# A two-helix minibinder against a CtsR family regulator

The binder covered a largely nonpolar surface on the C-terminal helices of a CtsR family transcriptional regulator from a Bacillota bacterium.

Target sequence: MASLADLIESYIKQQLRRSENQAIAISRAQLAELFSCVPSQINYVLTTRFTMERGYMIESRRGGGGYIRIVRVDKSDRPRMAEQLLLEIGDEISESQAEQFLASFRELGVLSDKQKRVIRALLQRETAQIGQGRARLRASLLRSLVILIMQCNNENEV

Starting binder: MNFTEREKRRIARKAGRLARRHFAEARRLGGEPAKVASLRYKFFHYLYLIFNGAYRRARRRRRQ

The binder's helix 2 lay across the target's Leu122, Leu123, Leu141 and Leu145. Helix 1 ran past target Leu148, and the binder's N-terminal loop met target Gly109 and Val110. All structures and binding outcomes here were computed, not measured. Each variant was built on the current lead, the best design up to that point, and compared with it.

## 1. F43Y

F43Y was predicted to bind better and became the current lead. Binder Phe43, in helix 2, had rested against target Leu122, Leu123 and Leu141. Tyrosine kept that packing and added a hydrogen bond to the Leu141 backbone. Its hydroxyl probably supplied a polar anchor while the ring still filled the nonpolar site.

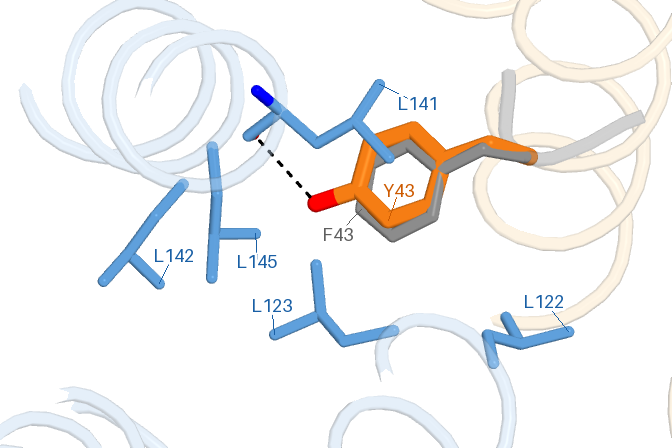
F43Y near target Leu122, Leu123 and Leu141, with the old side chain gray, the new one orange and target residues blue. In every panel, a dashed line is a polar contact in that particular model; the text follows the consensus of the predictions, so the two can differ.

## 2. M1Q/K14F

With M1Q/K14F the modelled interaction got weaker, and the pair was dropped. At the binder's N-terminus, Met1 had contacted target Ile58 and Gly109, whereas glutamine lay against Ser112. In helix 1, Lys14 had only grazed target Leu148, Gln151 and Asn154, and phenylalanine settled on Leu148. The extra nonpolar contact may not have compensated for losing methionine's packing or lysine's charge.

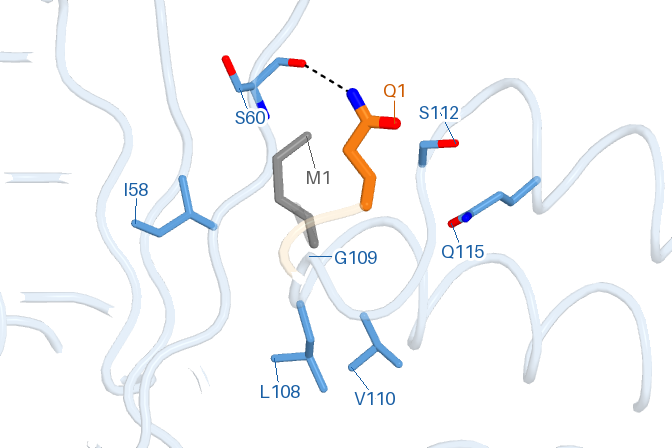
M1Q with target Ile58, Gly109 and Ser112.

## 3. N2E

N2E left predicted binding about the same and was not kept. Asn2, in the binder's opening loop, had brushed target Gly109, and glutamate brushed Glu53 instead. Neither side chain appeared to contribute much.

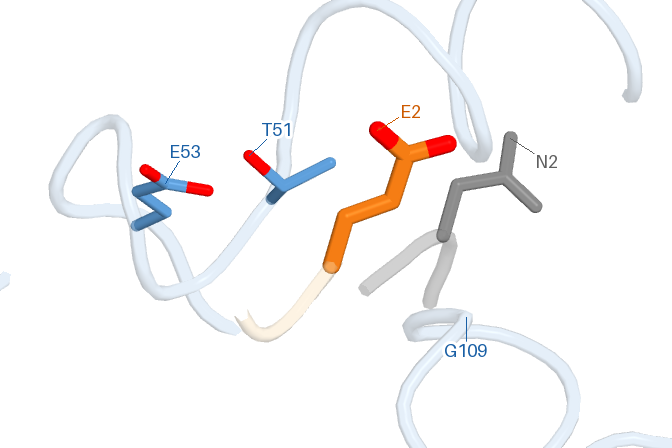
N2E beside target Glu53 and Gly109.

## 4. E7R/F51L

The calculation strongly disfavored E7R/F51L, so the lead stood. Binder Glu7, in helix 1, had packed against target Met52 and Glu53 and hydrogen-bonded to their backbone, despite sharing Glu53's charge. Binder Phe51, in helix 2, had lightly touched target Gln115. The variant could not be placed reliably on the target. Arginine cannot accept hydrogen bonds as glutamate does, which may have mattered, but the Phe51 swap could also have been responsible.

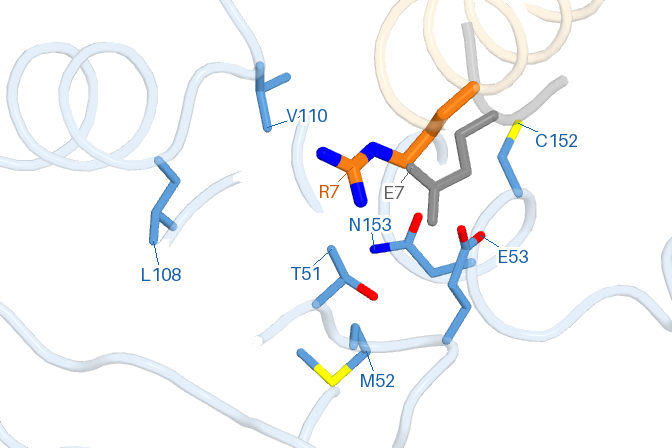
E7R with target Met52 and Glu53.

## 5. Y43K

Y43K was predicted to bind far worse and was discarded. Binder Tyr43 had packed among target Leu122, Leu123 and Leu141 and bonded to the Leu141 backbone; with lysine, no dependable binding arrangement emerged. Replacing a broad ring with a flexible, charged chain among leucines was probably very costly.

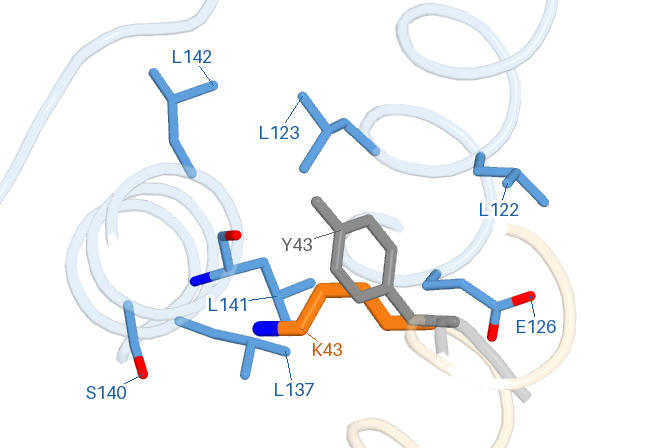
Y43K laid onto the earlier design's pose, with target Leu122, Leu123 and Leu141.

## 6. E7D/L39F

E7D/L39F weakened the modelled interaction and was set aside. The shorter aspartate lost binder Glu7's backbone hydrogen bonds to target Met52 and Glu53 and only skimmed Gln151. In helix 2, phenylalanine kept Leu39's contact with target Gln129 and added Ile130, but binder Lys35 lost its bond to the Gln129 backbone. The missing hydrogen bonds may have outweighed the added packing.

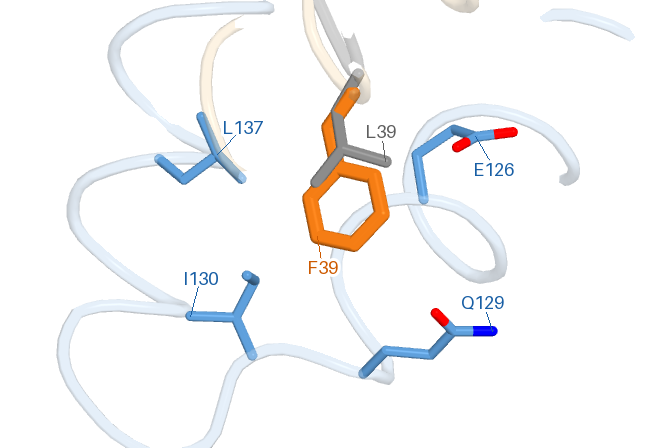
L39F with target Gln129 and Ile130.

## 7. L18S

L18S made no real difference to predicted binding, and the lead was unchanged. Serine gave up the contact between Leu18, in the binder's helix 1, and target Leu148, while binder Leu39 picked up target Ile130. The Leu18 contact therefore seemed dispensable.

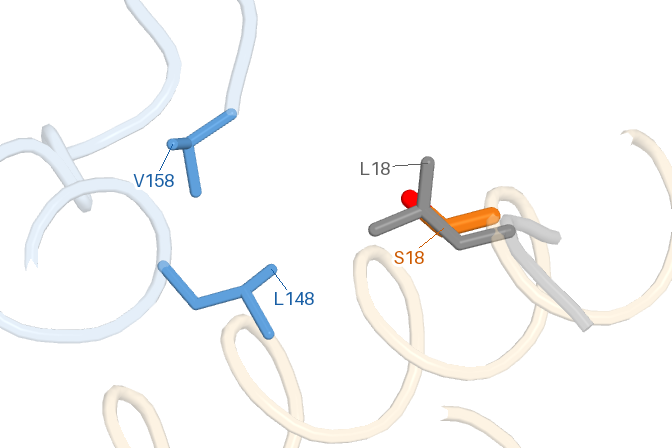
L18S near target Leu148 and Val158.

## 8. R63K

The calculation was indifferent to R63K, which was not retained. At the far end of the binder's helix 2, neither arginine nor lysine had a lasting target contact, and the positive charge was preserved.

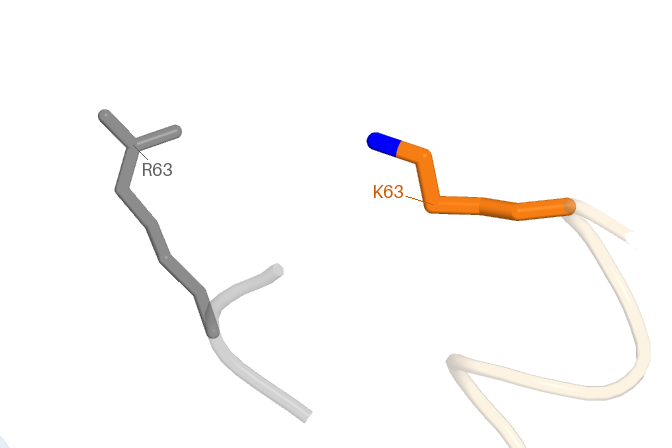
R63K with the old binder laid onto the new pose and no target residue close enough to draw.

## 9. R10Q

R10Q was predicted to bind about as well as the lead and was not adopted. Arg10, in the binder's helix 1, had formed a salt bridge with target Glu53 and a hydrogen bond with Gln151. Glutamine kept only a glancing contact with Gln151, suggesting that those exposed polar links were worth little.

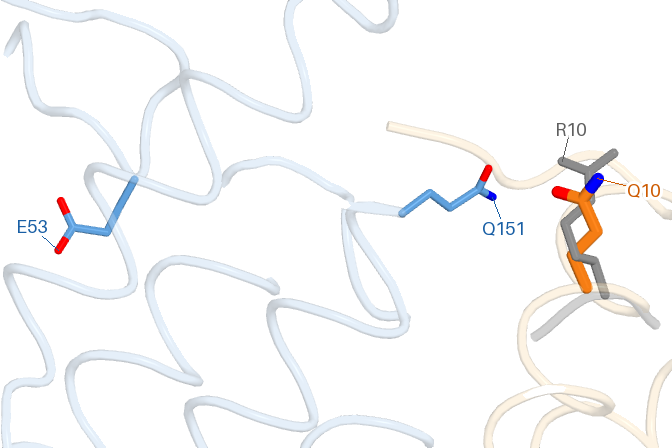
R10Q with target Glu53 and Gln151.

## 10. R10N/H22N

R10N/H22N strengthened the modelled interaction and became the current lead. Binder Asn10 traded arginine's links to target Glu53 and Gln151 for packing on Cys152 and a hydrogen bond to its backbone. Position 22, also in helix 1, stayed clear of the target. Binder Glu7 and Ile11 gained contact with Cys152, and Lys14 bonded to the target's Asn154 backbone, while binder Tyr55 left target Val118. The short amide may have let the target's C-terminal loop settle against helix 1, though neither swap was tested alone.

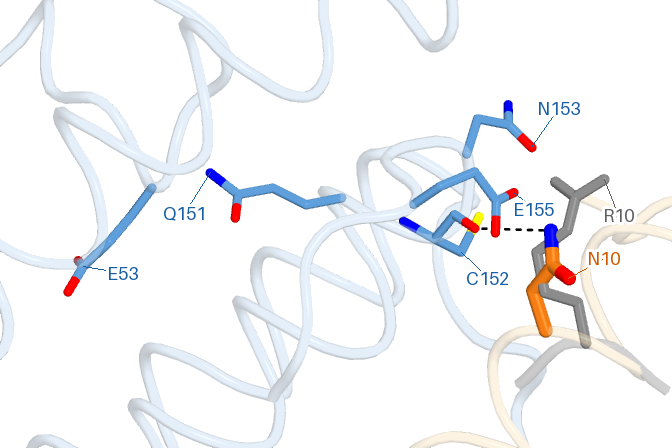
R10N with target Glu53, Gln151 and Cys152.

## 11. K14L/R21N

Predicted binding was far worse for K14L/R21N, and neither swap was kept. Binder Lys14 had hydrogen-bonded to the backbone of target Gln151 and Asn154 and packed against Val158; leucine contacted only Leu148. Further along helix 1, asparagine lost Arg21's faint contact with Val158, and binder Phe51 also left target Ile149. Leucine's side chain cannot donate hydrogen bonds, so the hold on the target's tail plausibly suffered.

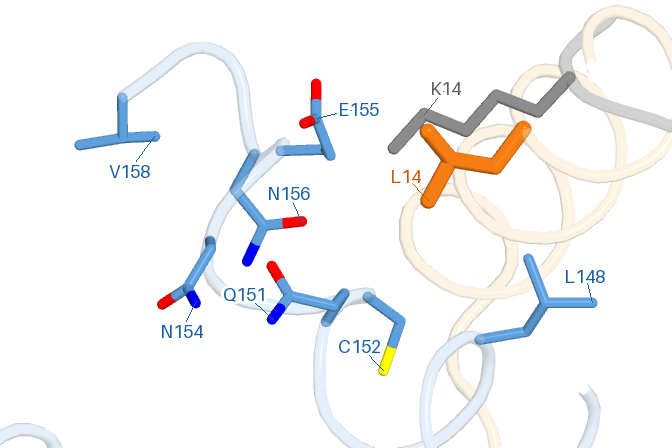
K14L with target Leu148, Gln151, Asn154 and Val158.

## 12. M1E/Y43Q

M1E/Y43Q made the modelled interaction much weaker and was rejected. The binder adopted a different pose, in which Glu1 formed a salt bridge with target Arg117 in place of methionine's contact with Gly109. Binder Gln43 hydrogen-bonded to target Ser140, without tyrosine's leucine packing or its bond to Leu141. Loss of the ring was a likely cause, in line with Y43K, although the Met1 swap may have contributed.

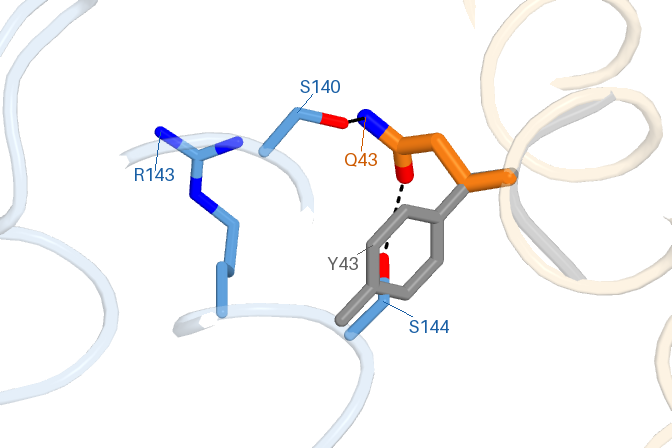
Y43Q with the old binder laid onto the new pose, near target Ser140, Arg143 and Ser144.

## 13. A15V/K35M

A15V/K35M was heavily disfavored by the calculation and went no further. Ala15, in the binder's helix 1, had just reached target Leu148, and Lys35, in helix 2, had bonded to the target's Gln129 backbone. The variant's position on the target was uncertain. Branched valine may have crowded the binder's helices, and methionine lacks lysine's amino group, but the two effects could not be separated.

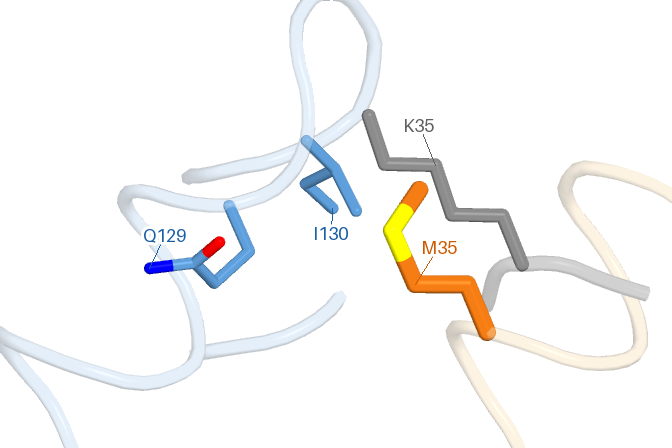
K35M with target Gln129 and Ile130.

## 14. K8A/R63L

K8A/R63L was predicted to bind better and took over as the current lead. Neither binder position, in helix 1 and helix 2 respectively, held a steady target contact before or after. Elsewhere, binder Met1 gained a backbone hydrogen bond with target Leu108, and binder Glu32 packed on target Ile130 and bonded to the Gly131 backbone. Binder Leu18 left target Leu148, and binder Lys35 and Leu39 left target Gln129. Removing two positive charges may have acted indirectly, but the swapped residues' contacts did not explain the gain.

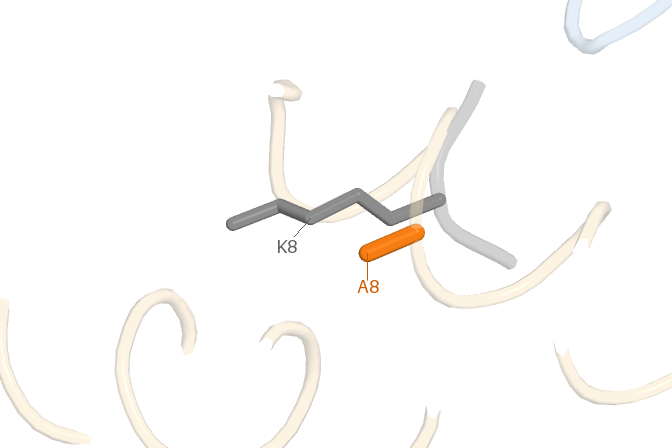
K8A with the old binder laid onto the new pose and no target residue within drawing range.

## 15. P33E/N52D

With P33E/N52D the modelled interaction held level, so the lead stayed. Both positions, in the binder's helix 2, remained off the target. Binder Leu18, Lys35 and Leu39 regained their earlier contacts, while Glu32 lost its own and Met1 left target Val110. These peripheral contacts seemed roughly interchangeable.

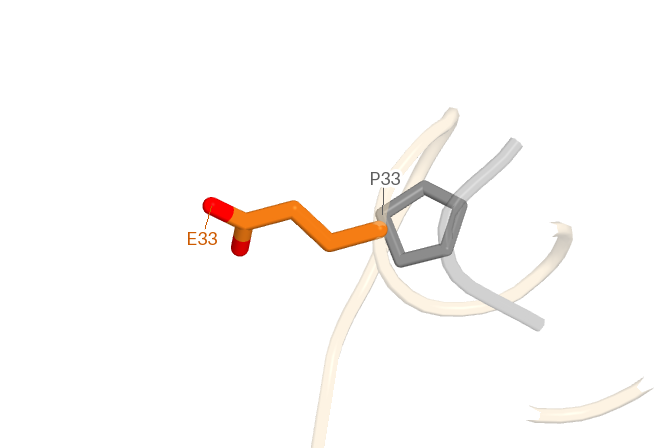
P33E, with no target residue near enough to show.

## 16. E32R/Y46K

E32R/Y46K was neither favored nor disfavored by the calculation and was not carried forward. In the binder's helix 2, Arg32 bonded to the target's Gln132 backbone, replacing glutamate's contacts with Ile130 and Gly131. Binder Tyr46 had covered target Gln115, Val118 and Ile119; lysine lay on Leu122, near the like-charged Arg125. Binder Asn2 gained target Val110, Leu111 and Gln115 as Met1 lost its backbone bonds. These gains and losses may have cancelled.

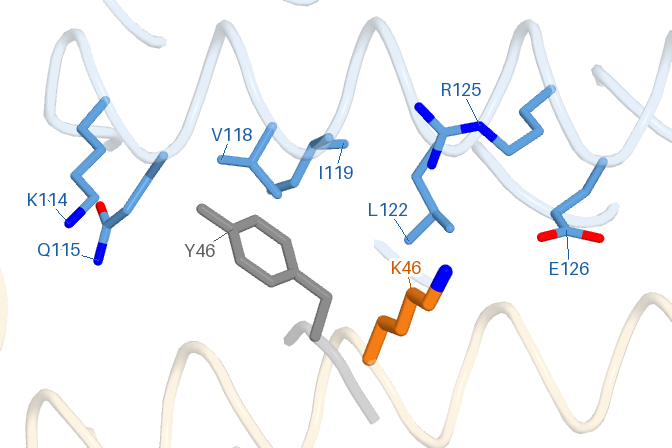
Y46K with target Gln115, Val118, Ile119, Leu122 and Arg125.

## 17. E7K/L18I

E7K/L18I was predicted to bind worse and was dropped. Binder Glu7 had packed on target Cys152, close to Glu53, whereas lysine only grazed Ile149. Binder Ile18 stayed marginal, brushing target Leu148 and Val158. The pose shifted: binder Ile11 gained target Ile149, and Lys35 and Leu39 returned to Gln129, but Met1 lost its backbone bonds to target Leu108 and Gly109. Since position 18 had tolerated serine, the Glu7 swap was the likelier cause, even though it removed a like-charge pairing.

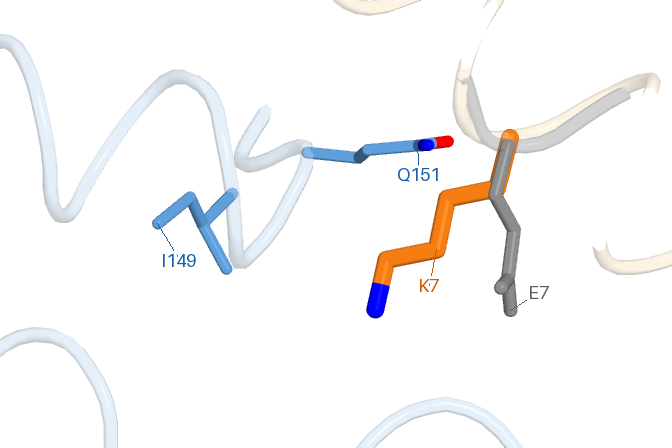
E7K with the old binder laid onto the new pose, beside target Ile149 and Gln151.

## The resulting design

The best design was variant 14, carrying K8A/R10N/H22N/F43Y/R63L. It was predicted to bind far better than the starting binder, with a confidently modelled interface.

Final binder: MNFTEREARNIARKAGRLARRNFAEARRLGGEPAKVASLRYKYFHYLYLIFNGAYRRARRRRLQ

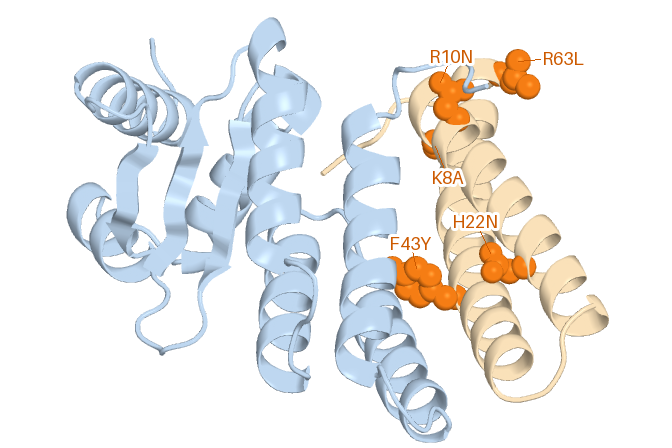
The final complex, with the target pale blue, the binder pale orange and side chains that differ from the start as orange spheres.

## What this target wants from a binder

The predictions favored an aromatic ring at binder position 43, ideally tyrosine, which packed on target Leu123 and Leu141 and bonded to the Leu141 backbone. Around it, binder Val36, Leu39, Phe44, Tyr46, Leu47 and Ile50 lined the target's helices, although most were never varied. Binder Met1 and Phe3 held the target loop around Val110.

On helix 1, the calculation favored polar side chains that reached the backbone near the target's C-terminus: Asn10 at target Cys152, and Lys14 at Gln151 and Asn154, with a salt bridge to Glu157. It also favored keeping binder Glu7, despite nearby target Glu53. The evidence for all three preferences came from paired swaps.

The predictions argued most clearly against lysine at binder position 43. They also disfavored pairs that put glutamine there, replaced Glu7 or Met1, or made position 14 nonpolar, as well as A15V/K35M. Binder positions 2, 18, 32, 33, 46 and 52 tolerated substitution, and the predicted gain from K8A/R63L suggested that positions away from the interface were also worth exploring.